Fitting a minibinder to acetolactate synthase

How does a small protein settle onto a surface where oily and charged side chains lie side by side? Covering the oily ones frees them from water, but any polar group covered along the way needs a new partner. That is the problem at this site on acetolactate synthase from Sphingomonadales, where the target sequence may be just one domain of the enzyme. The structures and binding outcomes described here all come from computation, and none has been measured.

Target sequence: MTVDRFLIRGVGSLDMPLRVLDLMSLQGATVYRAVIDKEGDDYCVLVEACAQRPQLMVEKIRGMILVSSVEHVL

Starting binder, 94 residues: GSSMSEAKIIFELVKKDGSVEEFPNEFSSEEEAEKALKEYLKVVDRVKKRGLISGSKQVGYRIIVEVSSEEQEEFAKSIIRNMGEELKERLASQ

In silico complex, binder last:
Amino acid sequence: MTVDRFLIRGVGSLDMPLRVLDLMSLQGATVYRAVIDKEGDDYCVLVEACAQRPQLMVEKIRGMILVSSVEHVL
Amino acid sequence: GSSMSEAKIIFELVKKDGSVEEFPNEFSSEEEAEKALKEYLKVVDRVKKRGLISGSKQVGYRIIVEVSSEEQEEFAKSIIRNMGEELKERLASQ
């Protein structure tokens, strides 16, 4: 079983990581771990999840207005 | 500290084994604390609906957050810390 790790960064609002987690749930990902942190004036969220279509999920997350970057780490 | 009464919100993190860890957030007035309480409850309800915490309740200025795993505990601590920091920054900038 493979757990994917995503590091998502975006605008300096808690709404960003919360919307990312909402999107991942809507896309059927099983989130095993999430940690929200702040880098300077911006937020990041580290998510460990099992997703059936992780490339599609990354593309959808990158398309969010609040998101500035997505790193997919196995 | 303060030599006069001040308002605070206490997050009570109830862990899987029933132990409790408290995270106080202090405010300069009851008006500020009441505004923060409303915002904190919205966030807590949102993450509960997503299953990122196991339960929650409010008793006055206490917000009880229940977690049933180490992962939920880690998340709960991260959201509690970041909620407090974001709100304090907003209030300081007004």

The target presents a helical stretch bearing Leu14, Leu18 and Leu21, with Asp15 and Asp22 among them. Beside it runs a strand carrying Arg33, Ala34, Val35, Ile36, Asp37 and Lys38. In the starting model, the binder's first helix and a loop face the helical stretch, while its second helix follows the strand and reaches Leu14. Each trial makes one or two replacements in the parent sequence, meaning the best design so far, and is compared with it.

1. What happens when S78Y and E89V are made together in the binder's second helix? Computed binding goes down. In the parent, Ser78 lies against the target's Val35 and Ile36 and hydrogen bonds to the Ile36 backbone, while Glu89 forms a salt bridge with the target's Lys38. The variant docks differently, with Tyr78 at the target's Leu23 and Lys60, and Val89 at its Arg19. A bulky ring may not fit where serine sits, and valine cannot keep the salt bridge, but the two effects cannot be separated. The parent sequence stays.

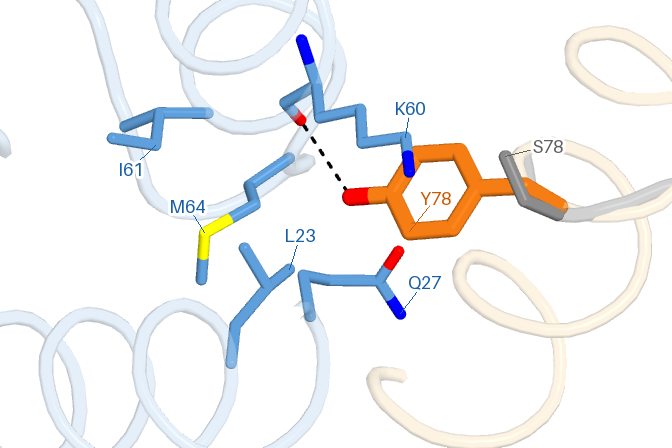
S78Y, with the old binder laid onto the new pose near the target's Leu23, Lys60 and Met64; in the close-ups the old side chain is gray, the new one orange and the target's residues blue. Here and below, any dashes link polar atoms that lie close in one sampled model; the description keeps to bonds found in a majority of the models.

2. Does I9V, in the binder's first strand, make a difference? Computed binding is essentially unchanged. Neither isoleucine nor valine has a lasting contact with the target here, and trimming one carbon from the side chain appears to be tolerated. Ile9 is kept.

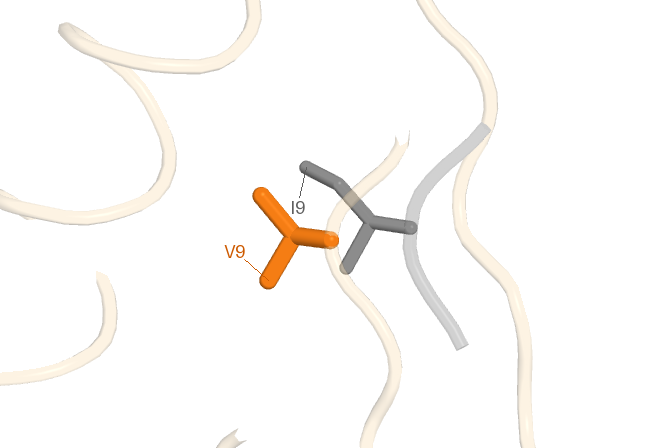
I9V, with no target residue near enough to draw.

3. What does E86N do in the second helix? The variant is expected to be a weaker binder. Glu86 rests against the target's Leu14 and hydrogen bonds to both that residue's backbone and the target's Tyr43. Asn86 still touches Leu14 but makes neither bond, and elsewhere the binder's Arg50 loses its close packing with the target's Asp22. The shorter, neutral side chain probably lacks the reach and accepting strength of glutamate, which remains in the parent.

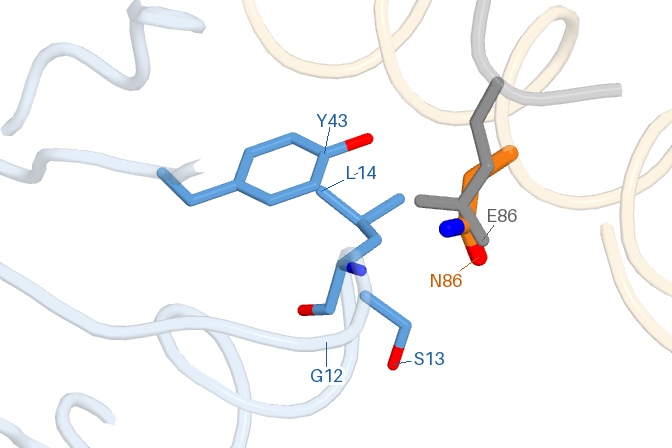
E86N beside the target's Ser13, Leu14 and Tyr43.

4. How does the binder respond to L52A, in the loop after its first helix? Computed binding drops sharply. Leu52 lies against the target's Leu21, whereas the alanine variant cannot be placed on the target with confidence. A methyl group probably covers too little of that leucine, giving up a nonpolar contact that helps seat the loop. Leu52 stays.

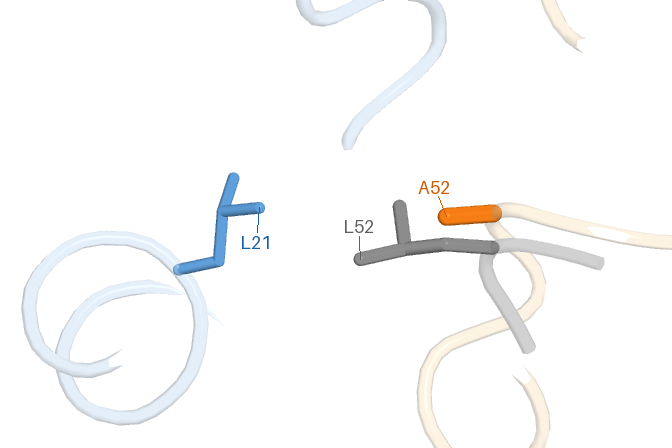
L52A next to the target's Leu21.

5. What comes of pairing E74R with E86D, both in the second helix? This version is expected to be a much weaker binder. The parent's Glu74 touches the target's Arg33 and Val35 and forms a salt bridge with Arg33; the variant has no reliable docked structure. Arginine would bring like charges together, and aspartate may be too short for the hydrogen bonds of Glu86. Either could be responsible, and neither is kept.

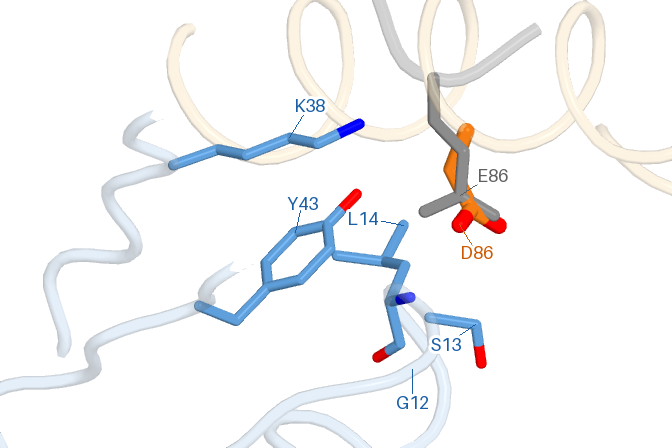
E86D among the target's Leu14, Lys38 and Tyr43.

6. Where do R50K in the first helix and L52F in the loop lead? Computed binding goes down. Lys50 keeps arginine's salt bridge to the target's Asp22 but loses the close packing against it. Phe52 reaches the target's Val31 as well as Leu21, while the binder's Val43 loses touch with the target's Leu18. The larger ring may nudge the first helix away, although the lysine could also contribute. An added contact does not guarantee a better prediction, and the parent stands.

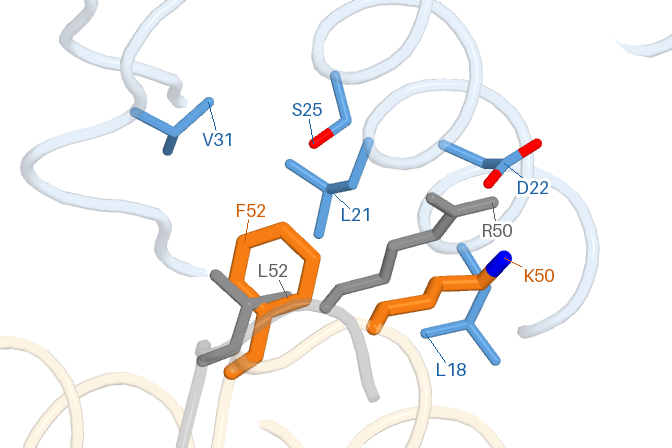
R50K and L52F near the target's Leu21, Asp22 and Val31.

7. What is the effect of S78Q with N82P, a turn apart in the second helix? Computed binding falls steeply. In the parent, Ser78 and Asn82 each hydrogen bond to the backbone of the target's Ile36, and Asn82 also lies against its Ile36 and Tyr43. The variant's placement is too uncertain to read contacts from. Proline tends to break helices and glutamine needs more room than serine, so both are plausible causes. Both are discarded.

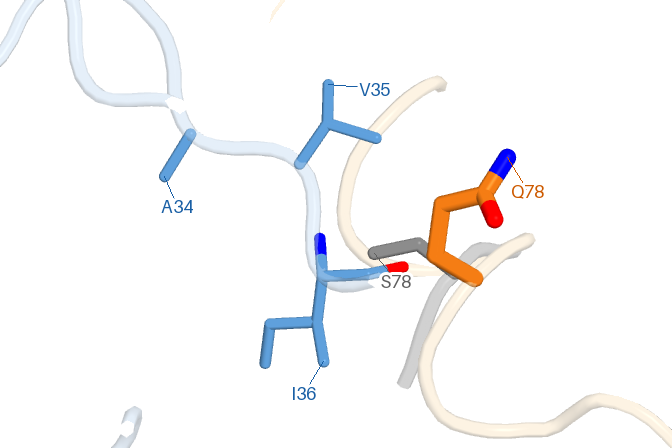
S78Q, with the variant laid onto the earlier pose beside the target's Ala34, Val35 and Ile36.

8. How do the neighbouring replacements S78G and I79L fare in the second helix? Computed binding holds about level. Gly78 gives up serine's hydrogen bond and only grazes the target's Ile36. Where Ile79 sits against the target's Leu14, Leu79 lightly brushes Leu14, Leu18 and Ile36. The binder's Asn82 also loses its packing against Ile36. The replacements might each be harmless or might offset one another, and the parent sequence is retained.

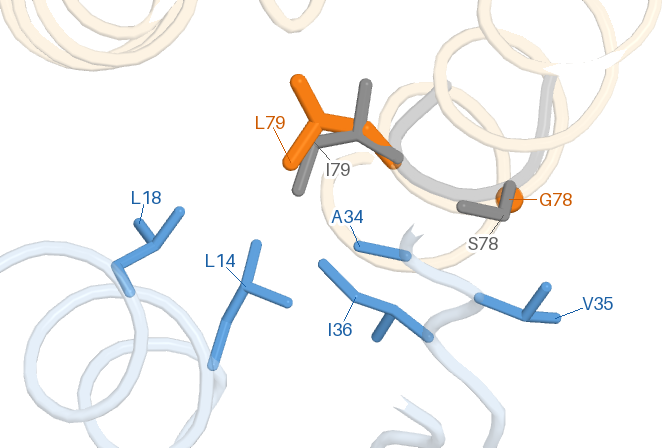
I79L and S78G facing the target's Leu14, Leu18, Val35 and Ile36.

9. What does E74K do by itself? The result is expected to be a far weaker binder. The salt bridge from Glu74 to the target's Arg33 is no longer possible, and the prediction finds no convincing complex. Lysine here, like arginine in trial 5, presumably turns attraction into repulsion. This time the replacement is alone, so the loss can be assigned to position 74, which remains glutamate.

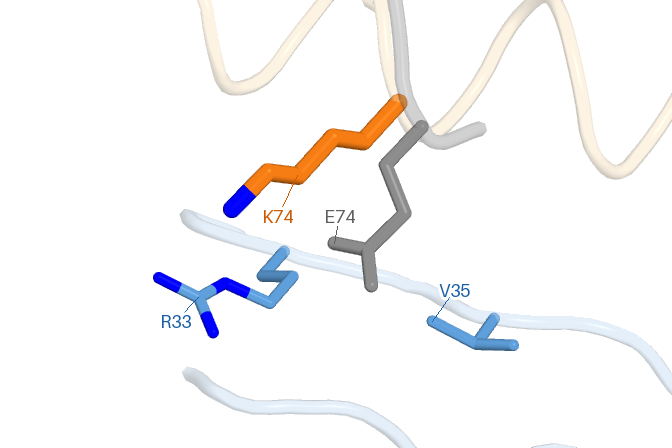
E74K opposite the target's Arg33 and Val35.

10. What follows from V43E in the first helix together with I79M in the second? Computed binding goes down a long way. The parent's Val43 and Ile79 cover the target's Leu18 and Leu14 respectively, and the variant yields no trustworthy arrangement. Glutamate would put a charge against a leucine and near the target's acidic Asp15, which looks unfavorable. Methionine's part is unknown, and neither replacement goes forward.

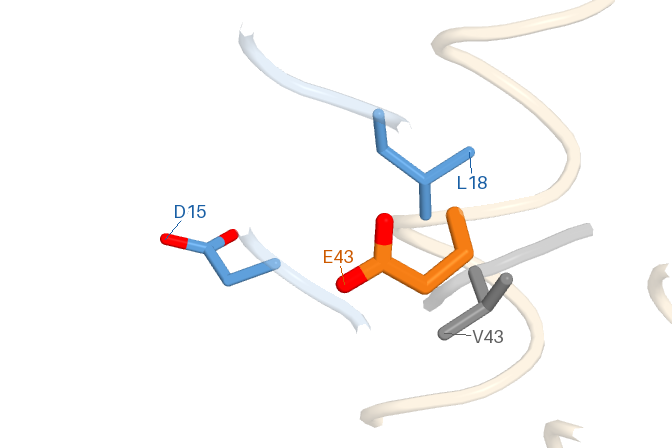
V43E near the target's Asp15 and Leu18.

11. What happens with E86K? Computed binding is much lower. The hydrogen bonds from Glu86 to the target's Leu14 backbone and Tyr43 have no modelled successors, because the variant does not dock with any certainty. Lysine cannot accept a hydrogen bond from a backbone NH, which fits the idea from trial 3 that this spot suits a well-placed carboxylate. Glu86 stays.

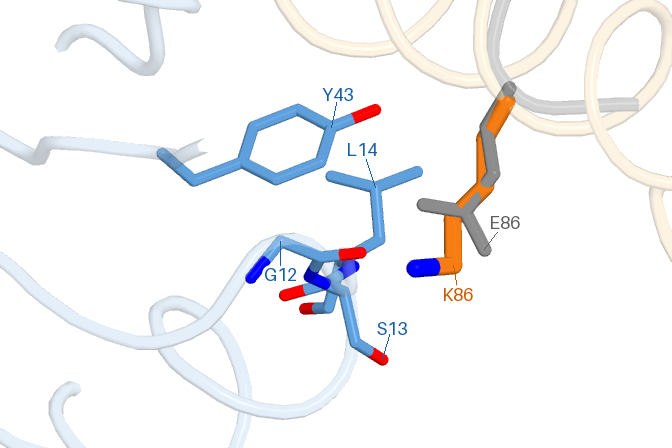
E86K, with the variant laid onto the earlier pose near the target's Ser13, Leu14 and Tyr43.

12. How does I79L perform on its own? Computed binding goes up. As in trial 8, a firm contact with the target's Leu14 gives way to light ones with Leu14, Leu18 and Ile36. These contacts alone do not explain the gain, though leucine generally suits a helix better than isoleucine and may fit this hollow more comfortably. The comparison also suggests that S78G cancels the benefit in trial 8. The Leu79 design becomes the parent sequence.

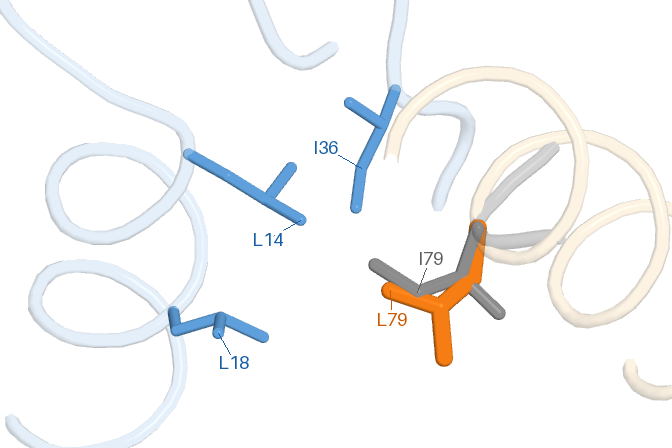
I79L among the target's Leu14, Leu18 and Ile36.

13. What does E86K do now that Leu79 is in place? Once again, a far weaker binder is expected. In the new parent, Glu86 keeps its hydrogen bonds to the target's Leu14 backbone and Tyr43 and also touches Ser13. With lysine, the position of the binder is again unresolved. The preference for glutamate holds in both backgrounds, and the parent is unchanged.

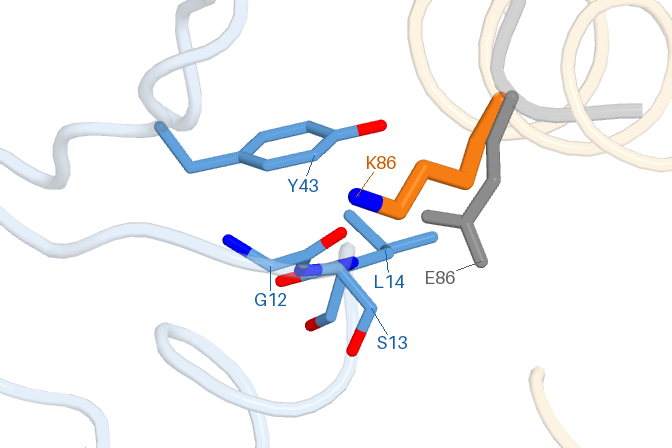
E86K in the Leu79 design, laid onto the earlier pose beside the target's Ser13, Leu14 and Tyr43.

14. What about R50K combined with N82A? This design is expected to be a stronger binder. Lys50 preserves the salt bridge to the target's Asp22 and exchanges arginine's contact with Ser25 for one with Leu21. Ala82 gives up asparagine's hydrogen bond to the target's Ile36 backbone and only skims Leu14, Ile36 and Lys38. Meanwhile the binder's Leu79 settles against Leu14, and its Glu85 and Glu86 against Lys38. Small, helix-favoring alanine may let the helix sit closer, but the credit belongs to the pair, and both enter the parent sequence.

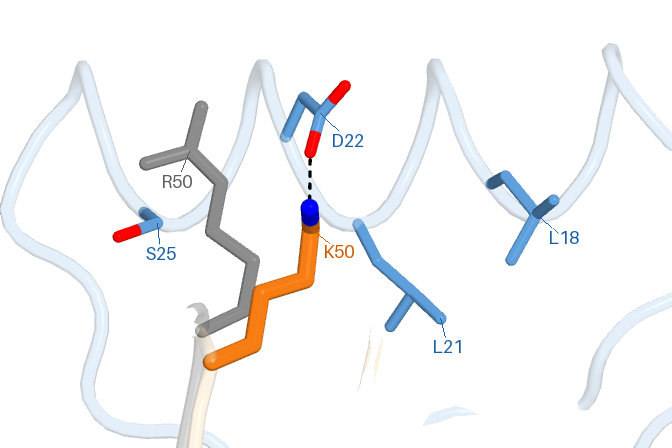
R50K beside the target's Leu21, Asp22 and Ser25.

15. What does the charge reversal E89K do late in the second helix? Computed binding hardly moves. Glu89 pairs with the target's Lys38 but also sits near its like-charged Asp41, whereas Lys89 makes only glancing contact with Gly12 and Asp41. The binder gains contacts from Leu52 to Val31 and Leu79 to Ile36, plus a hydrogen bond from the Ala82 backbone to the target's Tyr43. It loses those from Met83 to Leu14 and from Glu85 and Glu86 to Lys38. With both charges nearby on the target, gains and losses may balance. Glu89 is kept.

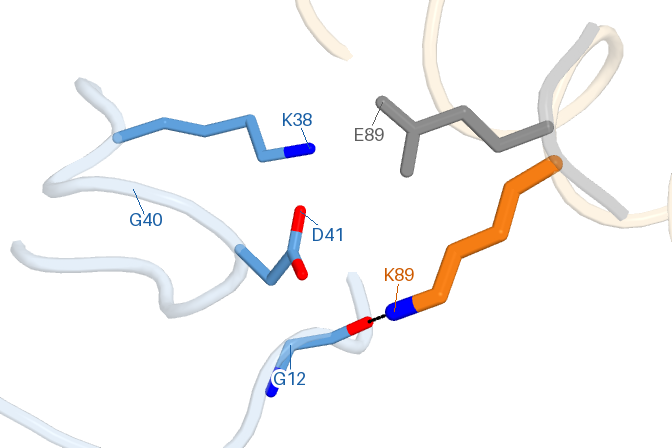
E89K near the target's Gly12, Lys38 and Asp41.

16. How do F75K and A82Y act together in the second helix? Computed binding plunges. The parent's Phe75 covers the target's Ala34 and Ile36, and Ala82 sits just within reach of its surface, but the variant has no dependable binding mode. Lysine would bring a charge onto a nonpolar patch, and tyrosine may crowd the space around position 82. The trial cannot apportion the loss, and both are dropped.

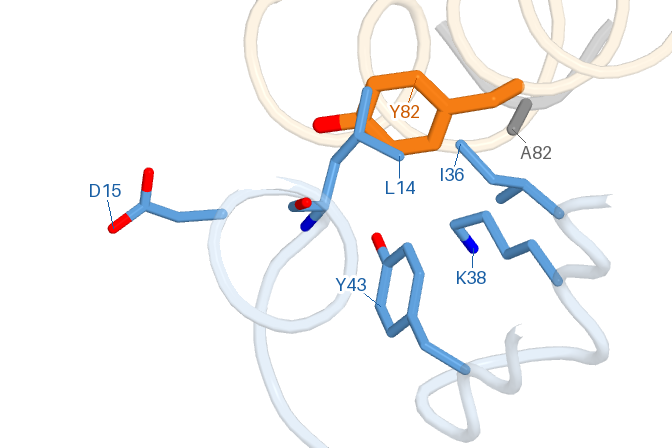
A82Y, with the variant laid onto the earlier pose near the target's Leu14, Ile36 and Lys38.

17. What does F75Y, which adds a single hydroxyl group, do? The variant is expected to be a much weaker binder. Tyr75 keeps phenylalanine's contacts with the target's Ala34 and Ile36 and adds Leu21. The binder's Lys50 and Leu79 gain contacts with Ser25 and Ile36, its Arg46 moves clear of the target's Arg19, and its Glu86 loses contact with Lys38. These shifts do not account for so large a fall. One possibility is that the hydroxyl lands in oily surroundings without a hydrogen-bonding partner. Phe75 remains.

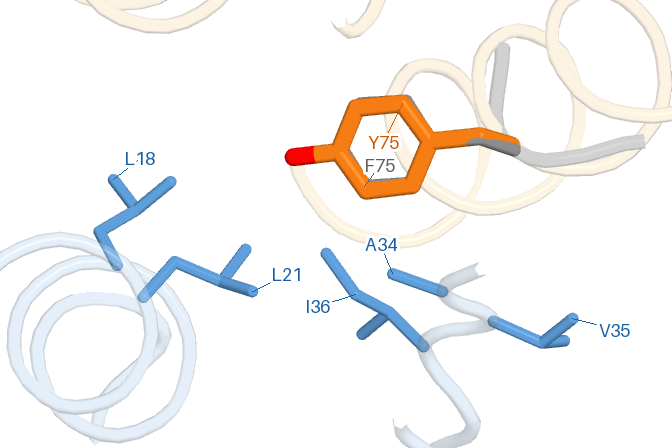
F75Y against the target's Leu21, Ala34 and Ile36.

18. What happens when F27W, in the binder's second strand, accompanies K50R? Computed binding rises. Neither phenylalanine nor tryptophan at position 27 holds a contact with the target. The restored Arg50 keeps the salt bridge to the target's Asp22 without lysine's packing against Leu21 and Asp22, and the binder's Met83 loses touch with Leu14. The contacts offer no clear reason for the gain. Tryptophan might improve the binder's own packing, but its effect is not isolated from arginine's. Both are carried forward.

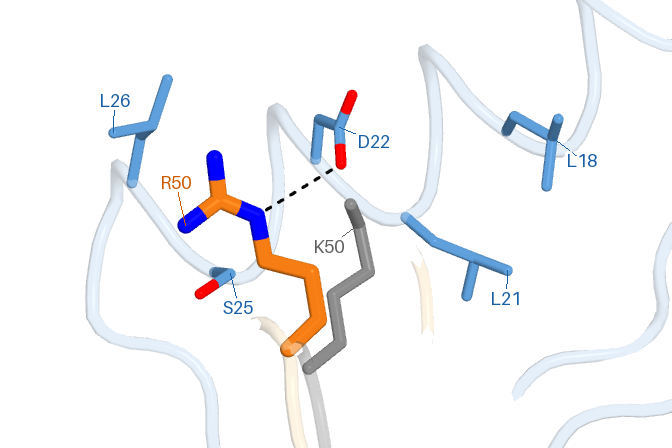
K50R near the target's Leu21, Asp22 and Ser25.

The design from trial 18 is the best overall. It differs from the start by F27W, I79L and N82A, with position 50 back at arginine. Its complex is predicted with confidence, and it is expected to be a much stronger binder than the starting design.

Final binder: GSSMSEAKIIFELVKKDGSVEEFPNEWSSEEEAEKALKEYLKVVDRVKKRGLISGSKQVGYRIIVEVSSEEQEEFAKSLIRAMGEELKERLASQ

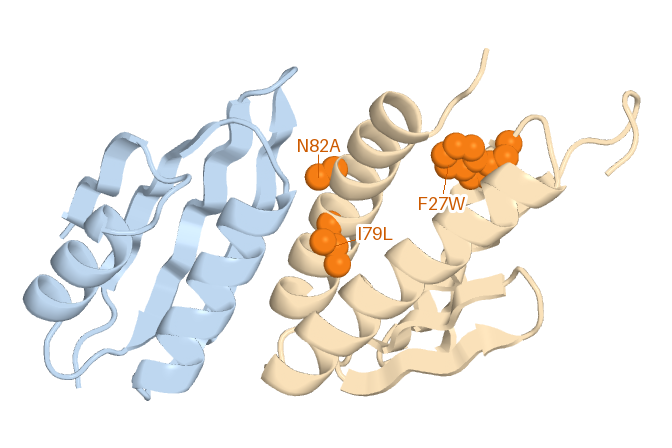
The whole final complex, with the target pale blue, the binder pale orange and the side chains that differ from the start as orange spheres.

What does this target want from a binder? The predictions favor nonpolar cover for its oily residues: Phe75 over the target's Leu21, Ala34 and Ile36, Leu52 beside Leu21 and Val31, Leu79 at Leu14, and Val43 at Leu18. They also favor two glutamates, Glu74 to pair with the target's Arg33 and Glu86 to hydrogen bond with its Leu14 backbone and Tyr43. Along the target's strand, the best design uses small side chains, with Ser78 bonding to the Ile36 backbone and alanine at position 82.

Around this core, the binder's Arg46 and Arg50 meet the target's acidic Asp15 and Asp22, and Arg81 meets Asp37. Arginine and lysine at position 50 each appear in an improved design, and position 89 tolerates either charge. The predictions argue against a positive charge at 74 or 86, asparagine at 86, alanine at 52 and tyrosine at 75. With less certainty, since these come only in paired replacements, they also discourage a charge at 43 or 75, bulky side chains at 78 or 82, and proline within the second helix.